How does a nanobody grip a surface where greasy side chains from strands and helices lie beside charged loops and exposed backbone? Covering nonpolar atoms is generally favorable, but any polar group buried with them needs a partner to replace its water. That was the problem posed by this site on the HAD-like hydrolase superfamily protein P8B7.31 of Schizosaccharomyces pombe.

The target: MVKNIEFPKCVVFDLDYTLWPLWIDTHVTAPFKPSKNDPGVLIDKYGTEICFYSDITGILQELRNQKVTLCVASRTCAPKYAKQALNLMKVPIDGSLKPAIEFFTYVKAWPGSKMDHFKEIHNESGIDYREMVFFDDESRNREVERLGVTFLEKIKKNSLNILSFLKNHMHG

The starting nanobody: QLQLVESGGGLVQAGGSMRLSCAASRNIRGYIVGWHRQAPGKQRELVAKILFGFAEYADSVKGRFTISRDNTKNTVYLQMNSLKVEDTAVYYCAAYDVNTDELYWGQGTQVTVSS

Every structure and binding outcome here was a computer prediction from a modelled interface, with nothing measured. Residues are numbered sequentially along each chain, without an antibody scheme.

At the outset, the binder's CDR2 laid Leu51, Phe52 and Phe54 on the nonpolar patch. Arg29 in CDR1 formed a salt bridge with target Glu131, and Asn99 in CDR3 hydrogen-bonded to target backbone. Each step was compared with the template, the best design up to that point.

## Step 1: Along CDR2

With G53F, A55N and Y57H, the modelled interface deteriorated sharply. No reliable pose emerged. Binder Gly53 had grazed target Glu6 and Phe7, so a ring there may have lacked room, though the three substitutions were not separated.

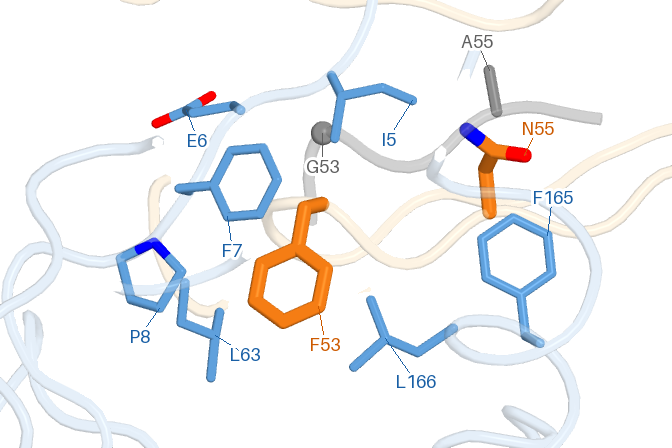
G53F and A55N near target Glu6, Phe7 and Phe165, with old side chains gray, new ones orange and target residues blue. Dashes in these pictures mark polar contacts in a single prediction; the discussion ignores those that don't recur across predictions.

## Step 2: Three loops

R29G, E56A and L103W left the modelled interface about as good as before, and were not kept. In a different pose, binder Gly29 traded the salt bridge for a backbone hydrogen bond to target Thr150. Position 56 moved from target His169 to Met170, while binder Trp103 found no lasting partner.

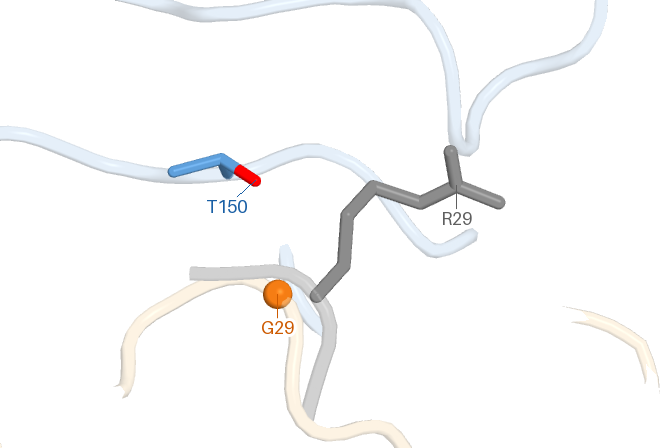
R29G beside target Thr150, with the old binder superimposed on the new pose.

## Step 3: Position 51

L51F alone made the modelled interface much worse. Leucine had rested against target Ile162 and Leu166, whereas the phenylalanine variant could not be placed with confidence. A rigid ring probably fitted poorly against that helix.

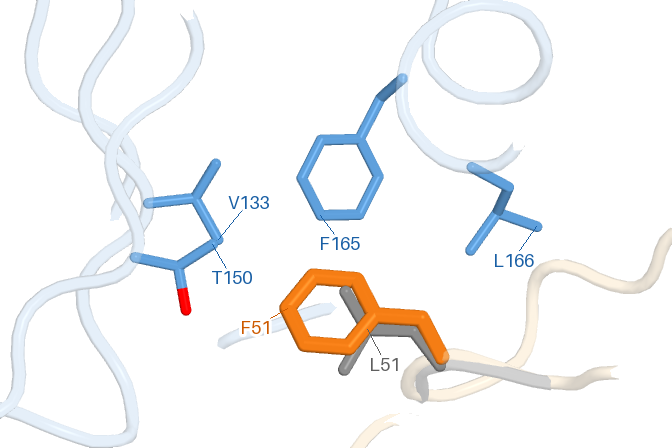
L51F with target Phe165 and Leu166, the old binder overlaid on the new pose.

## Step 4: CDR1 and CDR3

R29L, Y96E and D101E improved the modelled interface greatly and became the template. Binder Leu29 gave up arginine's salt bridge and nestled against target Pro8, Val133 and Thr150, while binder Asn27 took over the hydrogen bond to the backbone of target Arg130. Neither new glutamate made a persistent contact. Better nonpolar packing was a plausible explanation, but this step could not assign the credit.

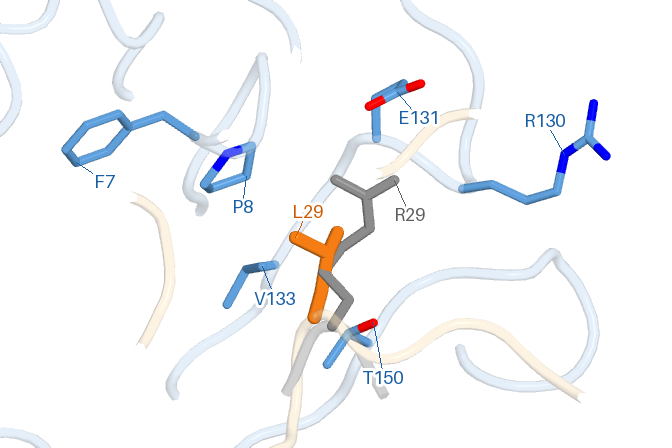
R29L among target Pro8, Glu131, Val133 and Thr150.

## Step 5: Position 99

After N99Q, the modelled interface deteriorated badly. Glutamine reached target Arg142 and still bonded to the backbone of Glu153, but let go of Phe151. The pose shifted, and binder Asn71 lost its backbone pairing with target Ile5. One extra methylene apparently disturbed even distant contacts.

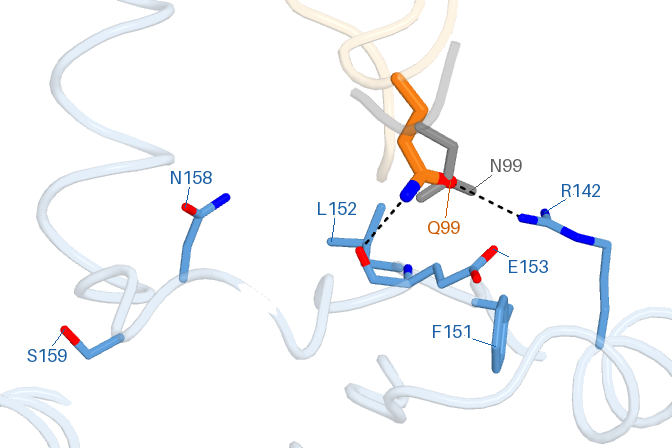
N99Q near target Arg142, Phe151 and Glu153.

## Step 6: Positions 29 and 52

L29I with F52L worsened the modelled interface. Of leucine's three target partners, isoleucine retained only Thr150. Binder Phe52 had touched target Phe7, Pro8, Val133 and Ile162, whereas its replacement reached Pro8 and Phe135. Both positions stayed hydrophobic, suggesting that shape and size mattered too.

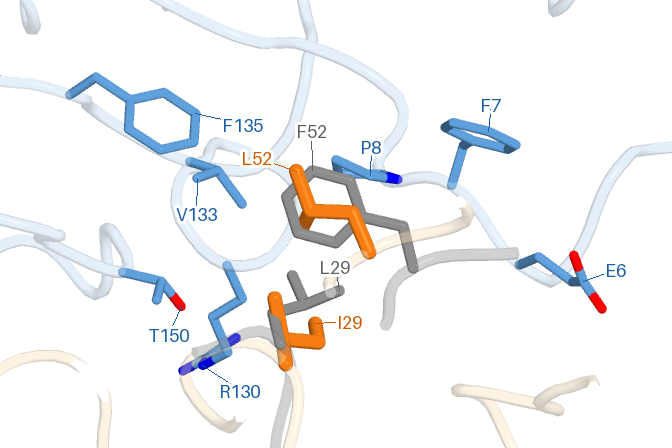
F52L and L29I with target Pro8, Phe135 and Thr150.

## Step 7: A charge at 52

Pairing L29I with F52R brought a severe deterioration of the modelled interface. No dependable pose remained. Only residue 52 differed from the previous variant, which pointed to the cost of pushing a charge into a nonpolar pocket.

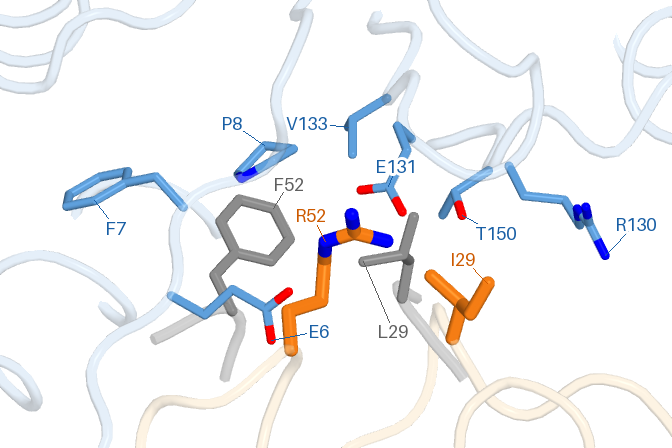
F52R and L29I near target Phe7, Pro8 and Val133.

## Step 8: A charge at 29

The modelled interface deteriorated with L29R and F52L. Arginine recovered its salt bridge to target Glu131, but the pose moved and binder Leu52 missed target Phe7, Pro8 and Ile162. The ion pair seemingly could not make up for the lost ring.

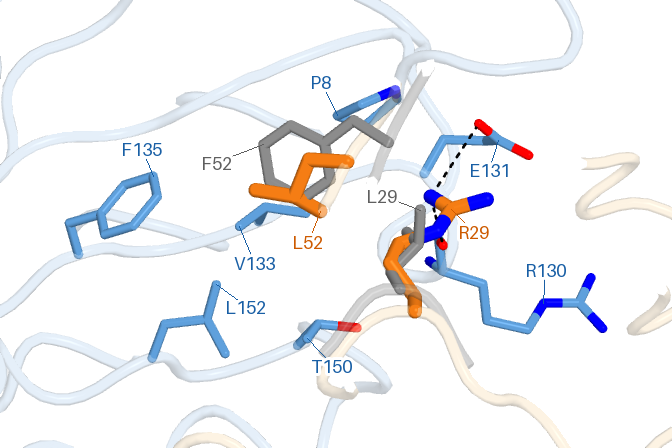
L29R and F52L with target Glu131, Val133 and Phe135.

## Step 9: Positions 30, 98 and 99

G30S, V98L and N99D together gave a poorer modelled interface. Binder Asp99 formed a salt bridge with target Arg142, binder Leu98 reached target Asn161, and position 30 still made only glancing contact. However, the pose shifted, separating binder Asn27 from target Arg130 and binder Leu29 from target Pro8. Losses in CDR1 may have outweighed gains in CDR3.

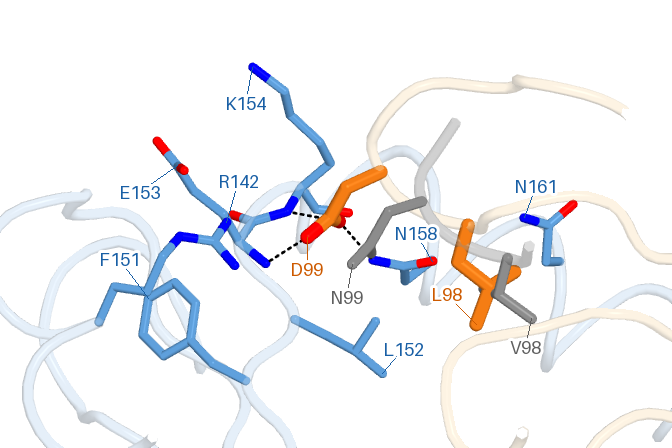
N99D and V98L near target Arg142, Leu152 and Asn161.

## Step 10: Glycine at 29

On its own, L29G caused the modelled interface to deteriorate steeply. Without the side chain that had covered target Pro8, Val133 and Thr150, the binder had no convincing placement. This template evidently depended on leucine, through its packing or perhaps by keeping the loop less flexible.

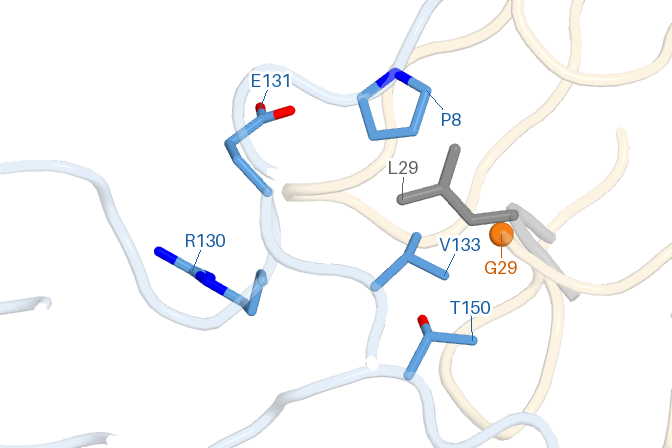
L29G beside target Pro8, Val133 and Thr150.

## Step 11: Positions 51, 54 and 55

Under L51Y, F54M and A55H, the modelled interface declined. Binder Tyr51 and Met54 both settled on target Leu166 and Met170, abandoning earlier partners including Ile162 and Phe7. Binder His55 gained a hydrogen bond to target Glu6, but the framework's backbone pairing with target Ile5 disappeared. CDR2 seemed to have been drawn away from its seat.

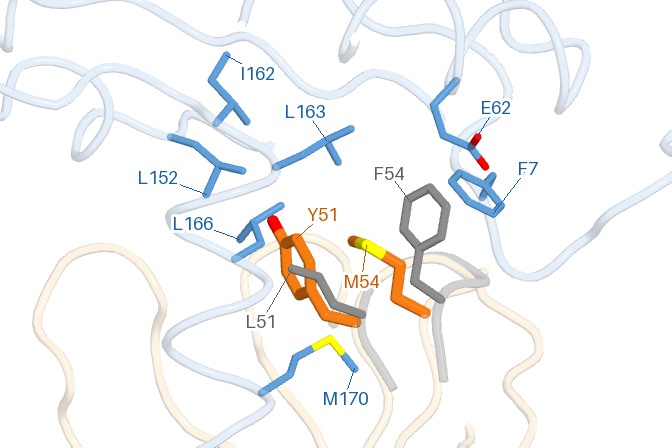
F54M and L51Y with target Phe7, Leu166 and Met170.

## Step 12: Position 101

E101D made no appreciable difference to the quality of the modelled interface, so the template kept glutamate. Aspartate did gain a salt bridge to target Lys154, but surface ion pairs often barely repay the water they displace.

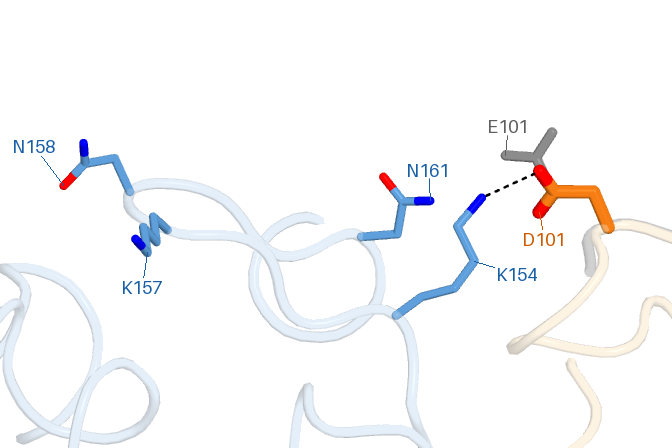
E101D near target Lys154 and Lys157.

## Step 13: CDR1 and CDR2

G30S, F52V and A55Q left the modelled interface far worse. Binder Val52 touched only target Pro8, and CDR1 lost contacts with target Pro8 and Arg130. Serine met target Leu152 and glutamine bonded to target Glu6, probably too little to offset an underfilled pocket.

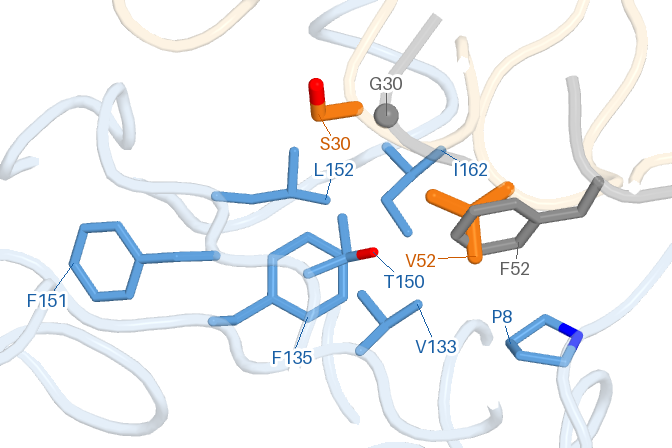
F52V and G30S with target Pro8, Val133 and Leu152.

## Step 14: Positions 53 and 99

With G53I and N99Y, the modelled interface deteriorated drastically. The pose became uncertain, leaving no contacts to interpret. Crowding at binder position 53 was one possible cause, and losing asparagine's bonds to target Phe151 and Glu153 was another.

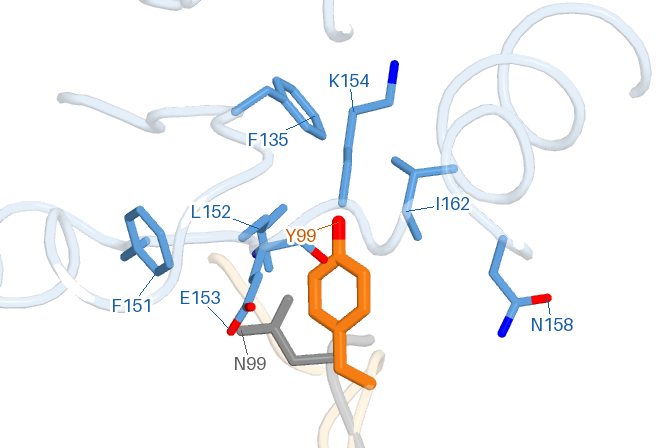
N99Y near target Phe151, Leu152 and Glu153.

## Step 15: Positions 29, 51 and 99

A large deterioration of the modelled interface followed L29Q, L51W and N99E. No trustworthy pose was found. Each substitution had a possible cost: polarity on a nonpolar patch, bulk against the target helix, and extra length where glutamine had already fared poorly.

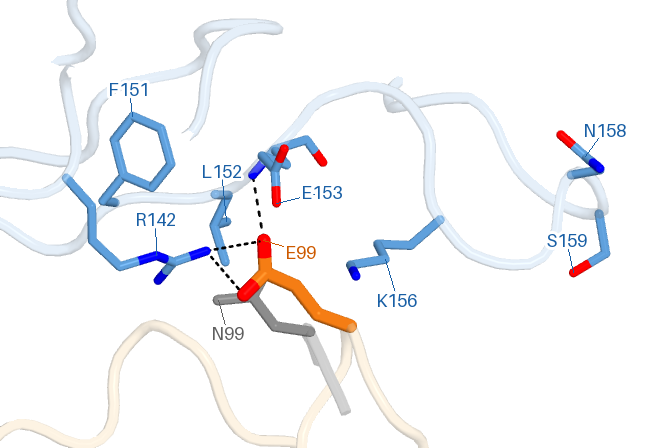
N99E with target Arg142, Phe151 and Glu153.

## Step 16: Positions 52 and 56

F52W and E56D improved the modelled interface, and both were carried forward. Tryptophan kept phenylalanine's contacts with target Phe7, Pro8, Val133 and Ile162, and added Leu63 and Phe135. Binder Asp56 merely brushed target His169. A better-filled pocket was the likelier explanation, although neither substitution was tested alone.

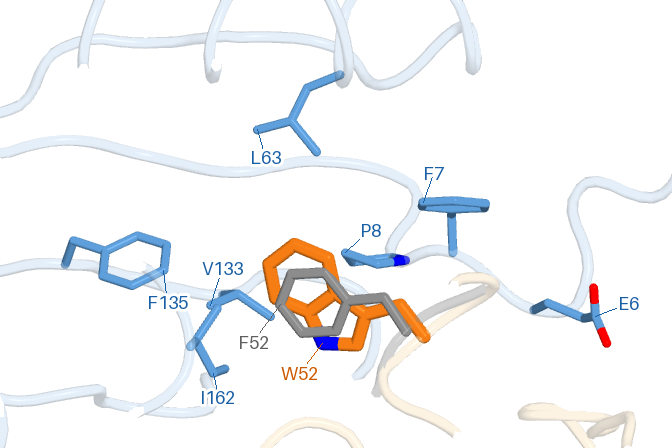
F52W among target Phe7, Leu63, Phe135 and Ile162.

## Step 17: Aspartate at 99

With N99D alone, the modelled interface improved slightly, and this became the template. Aspartate hydrogen-bonded to target Asn158 and the backbone of Glu153 and Lys154, while binder Asp56 gained contacts with target Phe165 and Asn168. A short carboxylate plausibly suited this loop's hydrogen-bond donors. The decline in step 9 may therefore have reflected the accompanying substitutions or the earlier template.

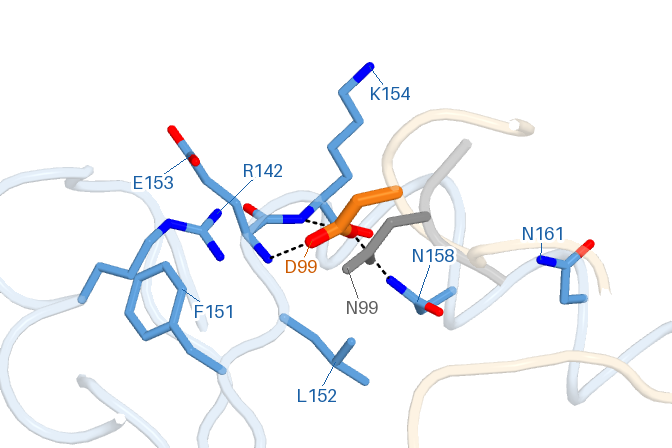
N99D beside target Glu153, Lys154 and Asn158.

## Step 18: Positions 52, 96 and 99

W52F, E96Y and D99N restored three starting residues, and the modelled interface deteriorated heavily. Binder residue 52 lost target Leu63 and Ile162, and residue 99 lost target Asn158. Binder Tyr96 met target His169 in a shifted pose that cost CDR1 several contacts. The size of the fall hinted that binder Glu96 mattered, though its lack of steady contacts left that unexplained.

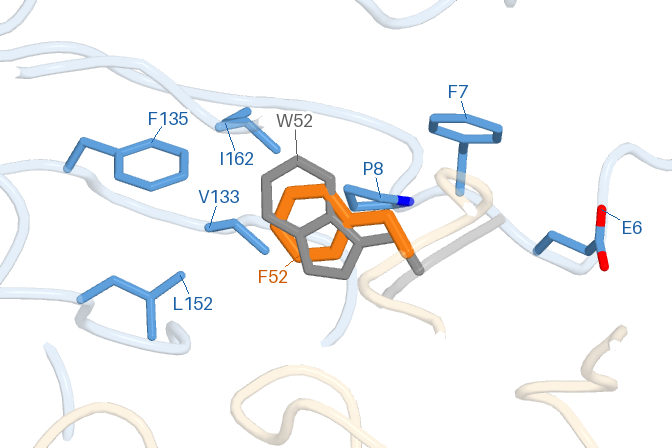
W52F with target Phe7, Val133, Phe135 and Ile162.

## What the predictions favored

The best design came from step 17 and carried R29L, F52W, E56D, Y96E, N99D and D101E. Its modelled interface was confidently predicted and much improved over the start.

Its sequence: QLQLVESGGGLVQAGGSMRLSCAASRNILGYIVGWHRQAPGKQRELVAKILWGFADYADSVKGRFTISRDNTKNTVYLQMNSLKVEDTAVYYCAAEDVDTEELYWGQGTQVTVSS

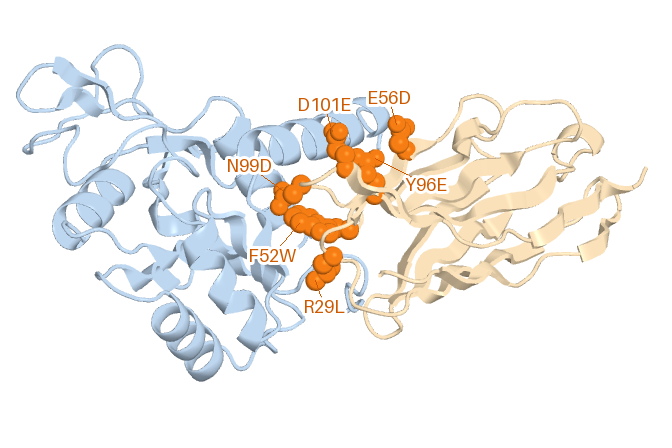
The whole final complex, with the target pale blue, the binder pale orange and side chains that differ from the start as orange spheres.

The predictions favored a nonpolar core built on a large aromatic at binder position 52, with tryptophan spanning target Phe7, Pro8, Leu63, Val133, Phe135 and Ile162. Beside it, binder Leu29 covered target Pro8, Val133 and Thr150, while binder Leu51 and Phe54 lay against the helix bearing target Phe165.

Around that core, they favored hydrogen bonds to target backbone: from binder Asn27 to Arg130, from binder Asn71 to Ile5, and from a short polar residue at 99 to the Glu153 loop, with aspartate narrowly ahead of asparagine. The binder's acids at 56, 96 and 101 were retained, but none was shown to help alone.

The predictions argued against glycine in place of Leu29, a ring at 51, smaller or charged residues at 52, and longer side chains at 99. Bulk at 53 also looked unfavorable, though it was tried only in combination. New local contacts tended to be a poor trade when they came with a shift that loosened the rest of the interface.